# Designing a minibinder against an acyl dehydratase

The site on this acyl dehydratase from Pseudomonadota posed two chemical problems at once. It offered a strand whose backbone could take hydrogen bonds from a partner and, beside it, a largely nonpolar surface of helices and loops with scattered charges. A 67-residue binder had to fit both. Nothing was tested at the bench: structures and outcomes alike were computed predictions.

Target sequence: MIDKKWIGHELAATTMTLERGRLCAFARTIGETDPLYTDLAAAQGAGFCDVLVPPTFLFGAELDAGTVDSMLADLEIPIEKILHGEQHFTYHKPVCAGETVTVKSRIADIFDKKNGALEFLVKTSQVHNDKNELVAELRTVLVVRN

Starting binder: MKIIIDIKYIEDDGSDFVRVIVIVRREEDGEEEEILRKEFEVDKKLYKENSLLIGDLYVNRYILRNR

Folding the sequences together gives this model.
């Protein structure tokens, strides 16, 4: 059983620059052909500062930053027990290549079902741009199978 | 104006697949409108071995192609 004392625990903040080359490579990998995500001129012609960040990219960036792995290690949860139950994004503003964002996350909730056979770990994140504006909020529900 | 994306993974005990449900909503002035709803299936064994990556790759593909 995960100790509920972890509820409210703040994870280490991460800062990342959203590099166009990385975003375009991601778009190619998922088969995205819309030029808003792959072509600077098209994105600028549509009124954006640079190519757009694909909607789910920020969760992948949290994984790449090691935030989820560090959290699981702290809670002593083996990665092989984890399933992705839910993922939620709220975008307040578009995010473009070239922007630097800071991601601040915390453990928002821990609860169980089926007498502890399934435990639920809820992580929330706030994403701010370099003008300290809130651009996105993430909520991740991980399922731990015991 | 906000864009809201919800992704849920639903296991069915009698199936070899997990259902992935994606709902995209637009919120303006306190009112929400559902603008996209998609459902697809992924192999249950693949999901149990790599669930964190599946949602990232497949959901992005479906959302982007229909915006």
């Amino acid at each position: 059983m995960i100790d509920k004392k972890w509820i409210g625990h703040e994870l280490a903040a991460t800062t990342m620059t959203l590099e166009r080359g990385r975003l375009c490579a991601f778009a190619r990998t998922i088969g995205e052909t819309d030029p808003l995500y792959t072509d600077l001129a098209a994105a600028q012609g549509a009124g954006f500062c640079d190519v757009l960040v694909p909607p789910t990219f920020l969760f992948g960036a949290e994984l790449d930053a090691g935030t989820v792995d560090s959290m699981l290690a702290d809670l002593e949860i083996p990665i092989e027990k984890i399933l992705h139950g839910e993922q939620h994004f709220t975008y307040h503003k578009p995010v473009c290549a070239g922007e630097t964002v800071t991601v601040k996350s915390r453990i928002a909730d821990i609860f169980d079902k089926k007498n502890g056979a399934l435990e639920f770990l809820v992580k929330t994140s706030q994403v701010h741009n370099d003008k300290n504006e809130l651009v996105a909020e993430l909520r991740t529900v991980l399922v731990v199978r015991n | 104006m906000k864009i809201i994306i919800d992704i849920k993974y639903i296991e069915d005990d009698g199936s070899d697949f997990v259902r992935v449900i994606v709902i995209v909503r637009r919120e303006e002035d306190g009112e929400e409108e559902e603008i996209l709803r998609k459902e697809f299936e992924v192999d249950k064994k693949l999901y149990k071995e790599n669930s964190l990556l599946i949602g990232d790759l497949y959901v992005n593909r479906y959302i982007l192609r229909n915006r």

At the start, the binder's first strand paired with target G85 to Y91. Its first helix lay against target L83, and its second ran across target F26, I30, T56, F59 and L63. A script chose the swaps, always in the binder, and applied each set to the best design so far.

Step 1. Y9H/L57V was predicted to be harmful. On the binder's first strand, H9 kept the backbone hydrogen bond to target G85 but lost the tyrosine's packing against target H84 and G85. V57, on the second helix, only grazed target I30, and binder Y47 and K48 came away from target L83. The smaller ring may have left this end of the interface poorly supported. The starting design stayed.

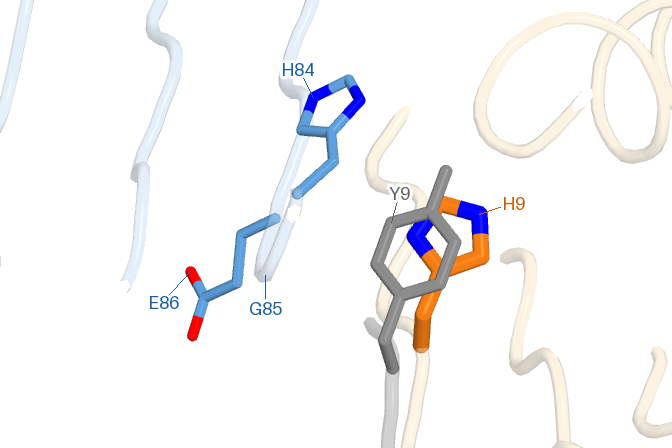
Y9H near target H84, G85 and E86, with the old side chain in gray, the new one in orange and target residues in blue. The close-ups each come from a single predicted structure, whose polar contacts are dashed; the discussion ignores those that don't recur across predictions.

Step 2. D6M/L52K/R67K gave a predicted loss and was dropped. Binder M6 still touched target H88 but no longer hydrogen-bonded to it. On the second helix, K52 lost the leucine's contact with target H84 and brought a charge up to nonpolar target F59 and L63, plausibly an unfavorable setting. K67, at the binder's tail, made no lasting contact.

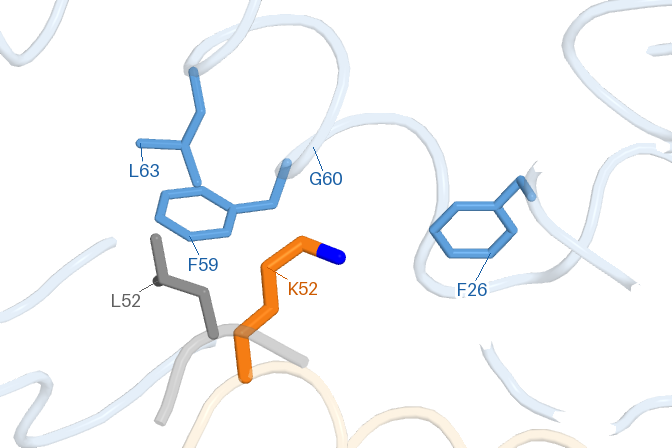
L52K with target F26, F59, G60 and L63, the old binder overlaid on the new pose.

Step 3. I7H/Y9L/D56F brought a large predicted loss. Binder H7 and L9 kept their backbone pairing, but H7 leaned on target H84 instead of Q87, and L9 on target L83 instead of H84. On the second helix, F56 reached target F26, T56 and F59 while giving up the aspartate's hydrogen bonds to target T56. The new packing apparently did not repay what was disturbed, and the swaps were discarded.

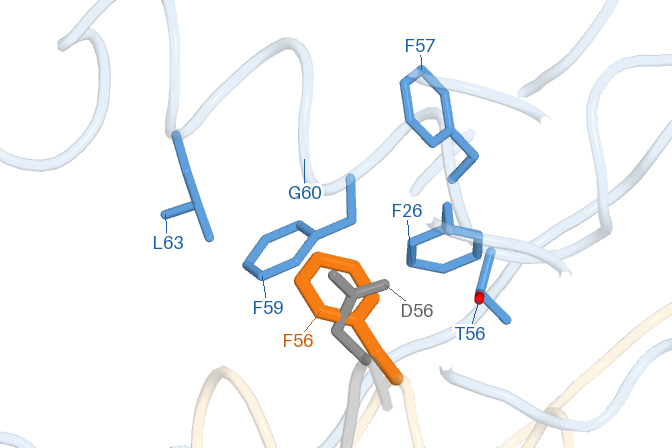
D56F among target F26, T56, F57, F59, G60 and L63.

Step 4. K8F/R25M/L52A was predicted to be harmless, though no improvement, and was not kept. Binder F8 added contact with target H88 to that with E86, while position 25, on the second strand, stayed clear of the target. A52 retained only target F59, losing L63 and H84. Either the leucine had contributed little or the new ring at position 8 compensated.

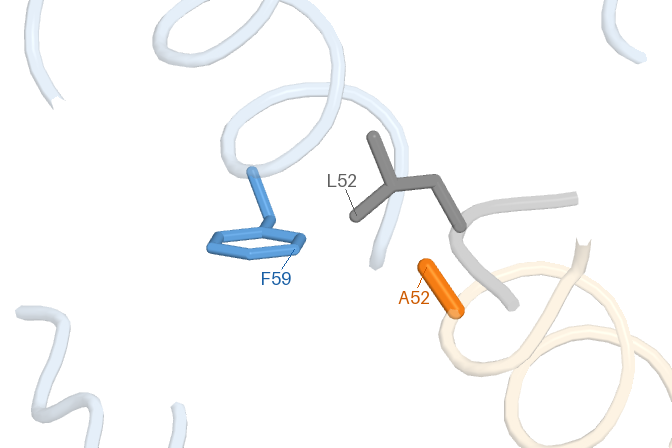
L52A beside target F59, the old binder overlaid on the new pose.

Step 5. For K8R/L52V/D56Q/R61M, the result was a predicted loss. The shorter binder V52 no longer reached target H84, and Q56 rested on target T56 without the aspartate's hydrogen bonds. R8 stayed against target E86, and M61 settled onto target I30. The weakened contacts on the second helix were a possible cause. The starting design remained the best design so far.

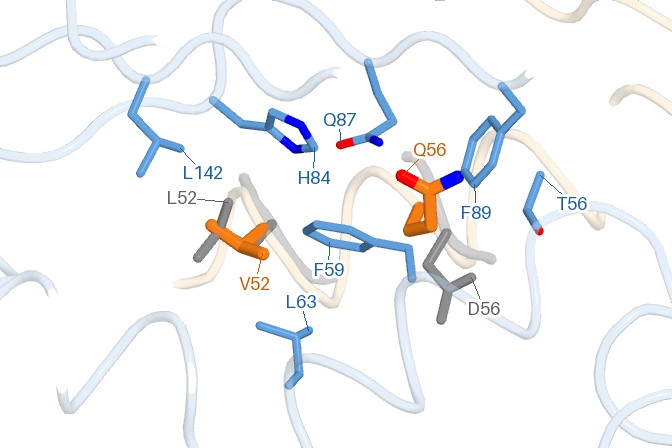
L52V/D56Q with target T56, F59, L63, H84, Q87, F89 and L142.

Step 6. I3G/Y9E/E11A/L53I was predicted to be very harmful and was rejected. The binder could not be placed reliably, so its new contacts were unknown. Previously, binder I3 had paired with target Y91, Y9 had covered target H84 and G85, L53 had touched target L63, and E11 had brushed target L83. A flexible glycine at one end of the strand and an acid near target E86 at the other could each have undermined the pairing.

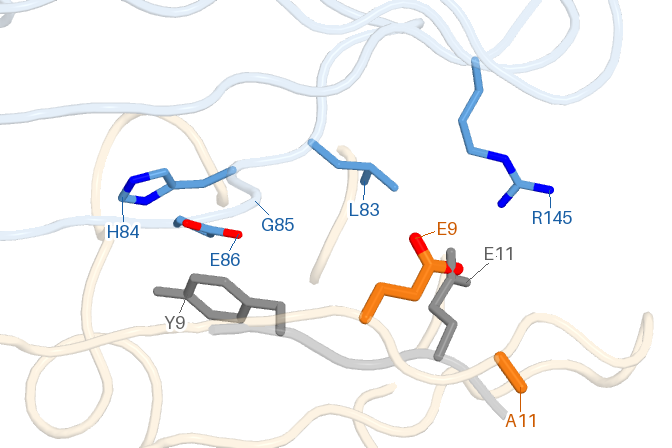
Y9E/E11A near target L83, H84, G85, E86 and R145.

Step 7. A predicted loss followed I3T/E11R/V59R/L64M, and it was set aside. Binder T3 preserved the backbone bond to target Y91, and R11 gained contact with target L83. However, R59 lost the valine's hold on target T56, and M64, in the tail, kept target P55 but not E32 or Y37. A long, charged arginine was probably a poor substitute for a compact nonpolar contact.

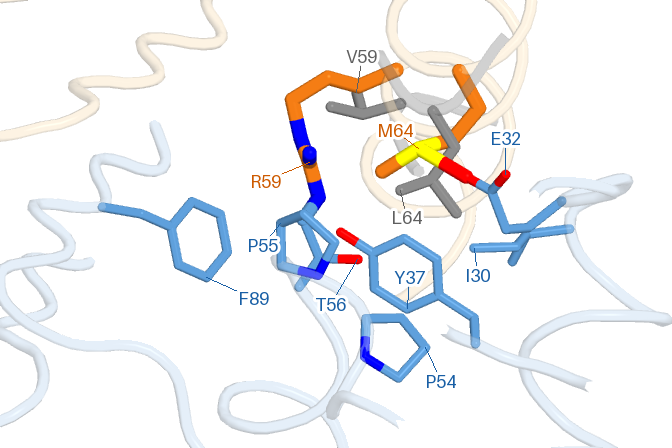
L64M/V59R with target I30, E32, Y37, P54, P55, T56 and F89.

Step 8. L52F/D56L/R61K/R65L was predicted to be helpful. Binder F52 kept target F59, L63 and H84 and extended to target I82 and L142. L56 gave up the aspartate's side-chain hydrogen bond but retained the backbone one to target T56, and lay against target F59 and G60. Neither K61 nor L65 held a contact. Fuller nonpolar coverage by the second helix was the likely benefit, though no single swap could be credited. This became the best design so far.

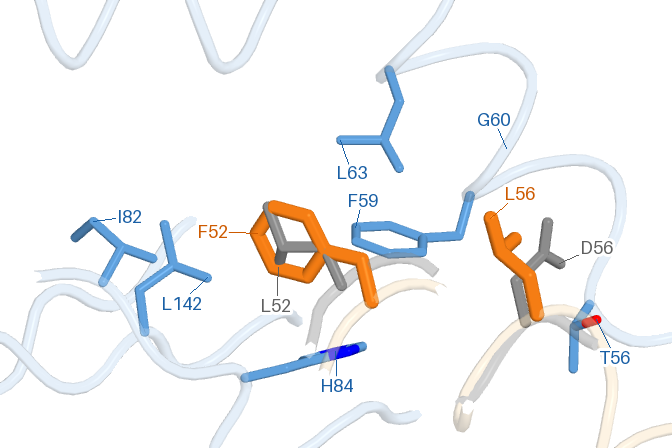
L52F/D56L against target T56, F59, G60, L63, I82, H84 and L142.

Step 9. Y9F/Y47F, which removed two hydroxyl groups, came out neutral in the prediction and was not adopted. Binder F9 made the same contacts with target H84 and G85 as the tyrosine, suggesting that the ring mattered more than its hydroxyl. On the first helix, F47 lost its packing on target L83 and its hydrogen bond to the target H84 backbone. New contacts from binder D6 to target H88 and binder E11 to target L83 may have offset this.

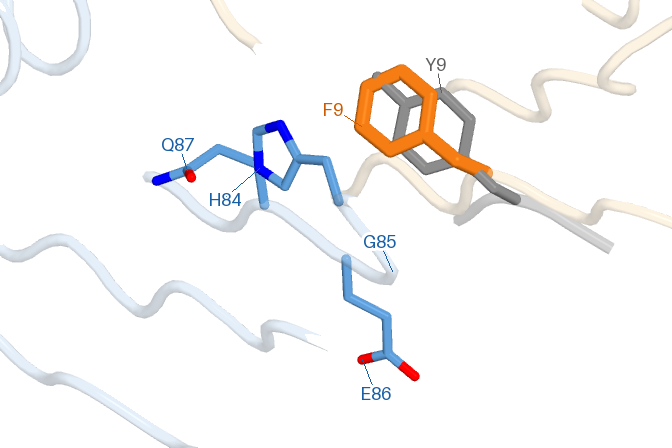
Y9F beside target H84, G85, E86 and Q87.

Step 10. Y47E/R67D produced a large predicted loss, leaving the step 8 design in place. Binder E47 hardly reached target L83, and both it and binder S51 lacked the earlier hydrogen bonds to the target H84 backbone. D67 lost the arginine's salt bridge with target D34. Since step 9 had tolerated losing those hydrogen bonds, exchanging a ring for a charge, or reversing the tail's charge, was the likelier problem.

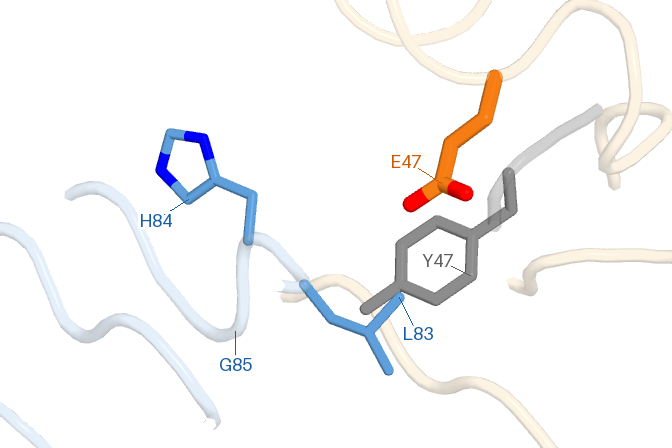
Y47E near target L83, H84 and G85.

Step 11. I4F/Y9N/L56I was predicted to be harmful and went no further. Binder F4 gained contact with target T90, while binder K2 lost it. N9 hydrogen-bonded to the target H84 backbone but supplied none of the ring's packing. I56 kept target F59, losing G60 and the backbone bond to target T56. Isoleucine branches close to the backbone and may have suited this helix position less well than leucine.

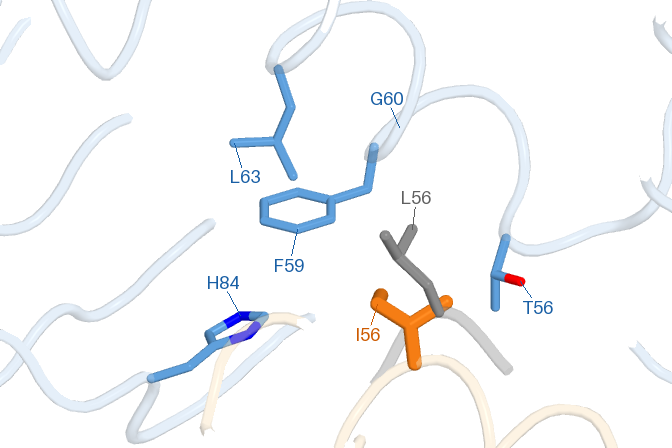
L56I with target T56, F59, G60, L63 and H84.

Step 12. K48L/R67N gave a predicted gain. On the first helix, binder K48 had touched target L83 while sitting near the like charge of target R145. L48 kept the packing without that charge. N67 gave up the salt bridge to target D34, which was therefore dispensable here. Relief of repulsion was a reasonable explanation, although the swaps were not tried separately. Both were carried forward.

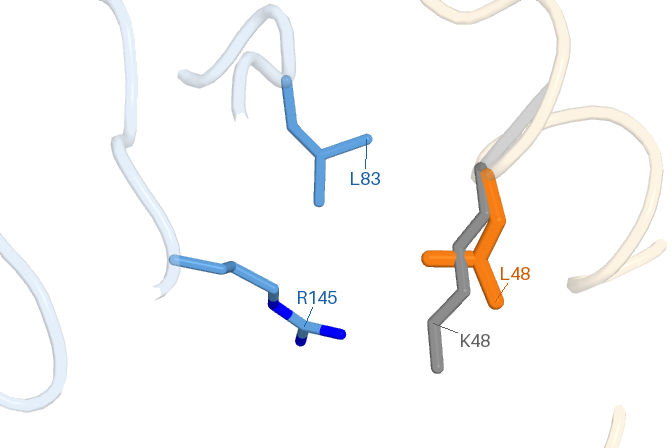
K48L next to target L83 and R145.

Step 13. With E11I/L48E/N60G, the prediction was essentially unchanged, and the step 12 design stayed. Binder I11 lost a salt bridge to target R145, and G60 lost the asparagine's hydrogen bond to target T56 and most of its contact with target I30 and T56. Binder I5 and F52 picked up target P55 and V68, respectively. E48 still rested on target L83, hinting that position 48 benefited more from shedding positive charge than from leucine itself.

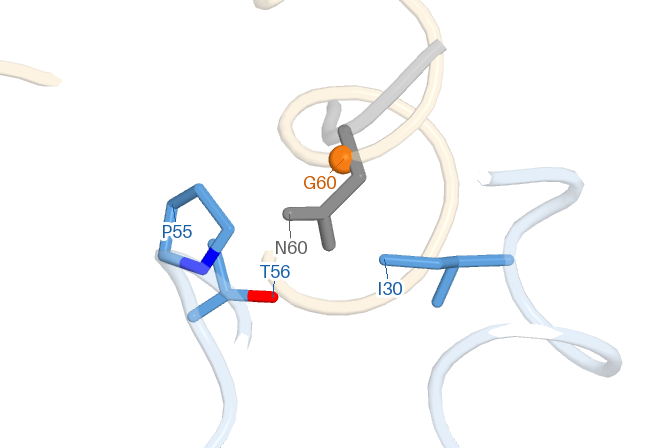
N60G near target I30, P55 and T56.

Step 14. K2E/Y9D/L57K/L64M was predicted to be severely harmful and was discarded. No trustworthy binding pose emerged. The replaced residues had spanned the interface: binder K2 on target T90 and H92, Y9 on target H84 and G85, L57 on target F26, T29 and I30, and L64 on target E32 and P55. As in step 6, an acid had replaced the ring at position 9, making it a suspect without isolating it.

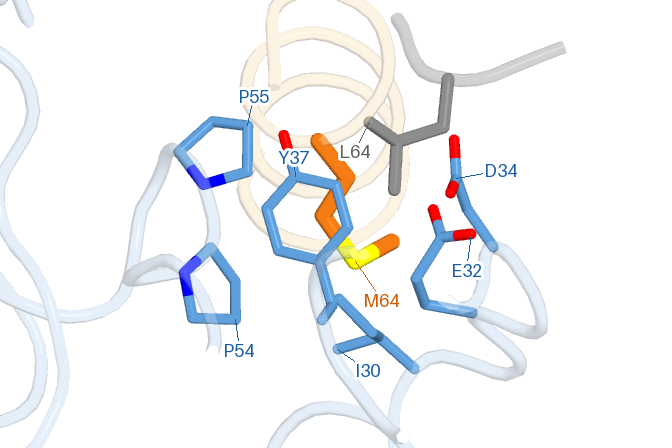
L64M with target I30, E32, D34, Y37, P54 and P55, the variant overlaid on the earlier design's pose.

Step 15. The outcome of K2P/K8E/F52L was a predicted loss, and none of it was kept. Binder P2 only skimmed target T90 and H92, and E8 put a negative charge beside target E86. L52 no longer reached target L142, consistent with the larger ring filling this patch better. Binder L57 also slipped off target T29 and I30. Any of these could have contributed.

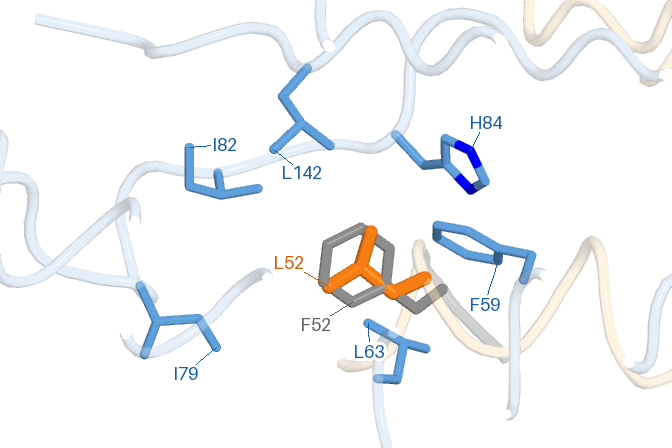
F52L among target F59, L63, I79, I82, H84 and L142.

Step 16. E34V/L57K/Y62G was predicted to be helpful and became the best design so far. Binder positions 34, on the third strand, and 62, after the second helix, had no lasting target contact before or after. K57 kept target I30 but lost F26 and T29, so the swapped residues' own contacts did not explain the gain. Elsewhere, binder N60 gained target P55 and a bond to the target T56 backbone, and binder I63 bonded through its backbone to target Y37, while L64 left target E32 and P55. Glycine may have let the tail reposition.

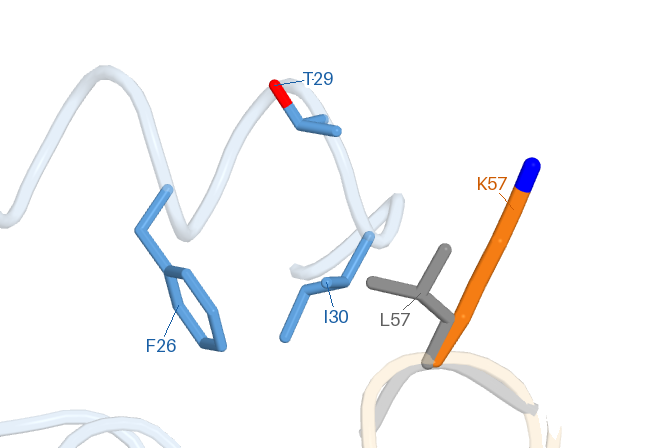
L57K beside target F26, T29 and I30.

Step 17. I5D/K8Y/Y47T/K57G led to a large predicted loss and was dropped, with no dependable pose to inspect. Binder I5 had paired with target F89 and nestled against the rings of target F89 and Y91, an unpromising place for an aspartate. The swaps also removed binder Y47 from target L83 and H84 and the K57 side chain from target I30, and altered the contact between position 8 and target E86. Their effects could not be separated.

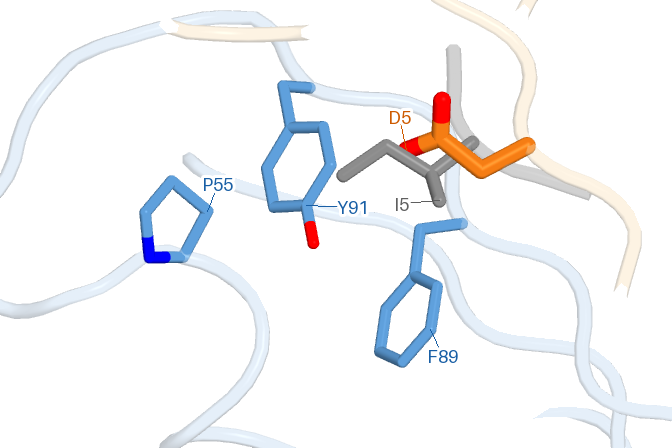
I5D near target P55, F89 and Y91.

Step 18. I4G/I5L/K57Y/L65E was predicted to be strongly harmful and was not kept. Binder L5 still paired with target F89 but missed Y91, and G4, though it replaced a marginal contact, may have loosened the strand. Y57 left target I30 and only brushed T29. By this stage binder L65 lay on target P55 and Y91, with a backbone bond to target Y37. E65 lost all of these, as might be expected for a charge on a nonpolar patch.

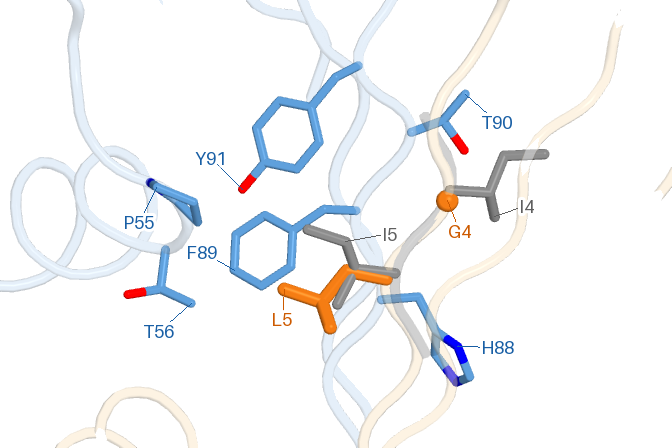
I5L/I4G with target P55, T56, H88, F89, T90 and Y91.

The best design overall came from step 16 and carried E34V/K48L/L52F/D56L/L57K/R61K/Y62G/R65L/R67N. It was a large predicted gain over the start, with a confidently modelled interface.

Final binder: MKIIIDIKYIEDDGSDFVRVIVIVRREEDGEEEVILRKEFEVDKKLYLENSFLIGLKYVNKGILLNN

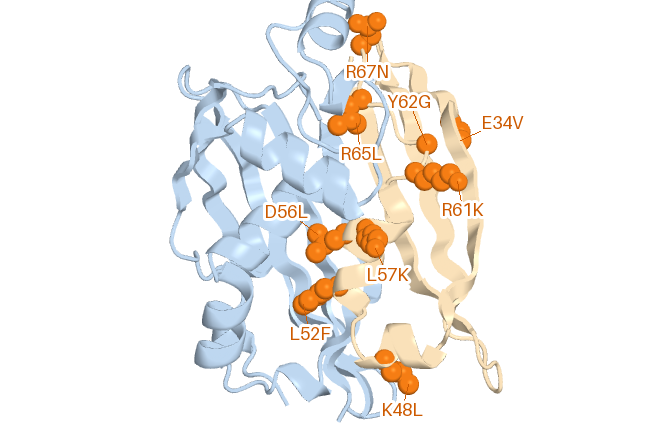
The final complex, with the target in pale blue, the binder in pale orange and side chains that differ from the start as orange spheres.

Because swaps always came in groups, the preferences at single positions remained inferences. The predictions favored an intact first strand, with binder positions 3, 5, 7 and 9 pairing with target Y91, F89, Q87 and G85. They favored isoleucine at binder position 5, against target F89 and Y91, and tyrosine or phenylalanine at 9, over target H84 and G85. Near target L83, they favored an aromatic ring at binder position 47 and no positive charge at 48.

On the binder's second helix, the favored pair was phenylalanine at 52, reaching target F59, L63 and L142, and leucine at 56, against target F59. Position 57 accepted lysine, and position 60 tolerated glycine. The favored tail had glycine at 62, backbone bonds to target Y37 and leucine at 65 covering target P55 and Y91. The changes to avoid, by these predictions, were glycine within the pairing strand, acids at binder positions 5, 9, 47 or 65, and like charges beside target E86 or R145.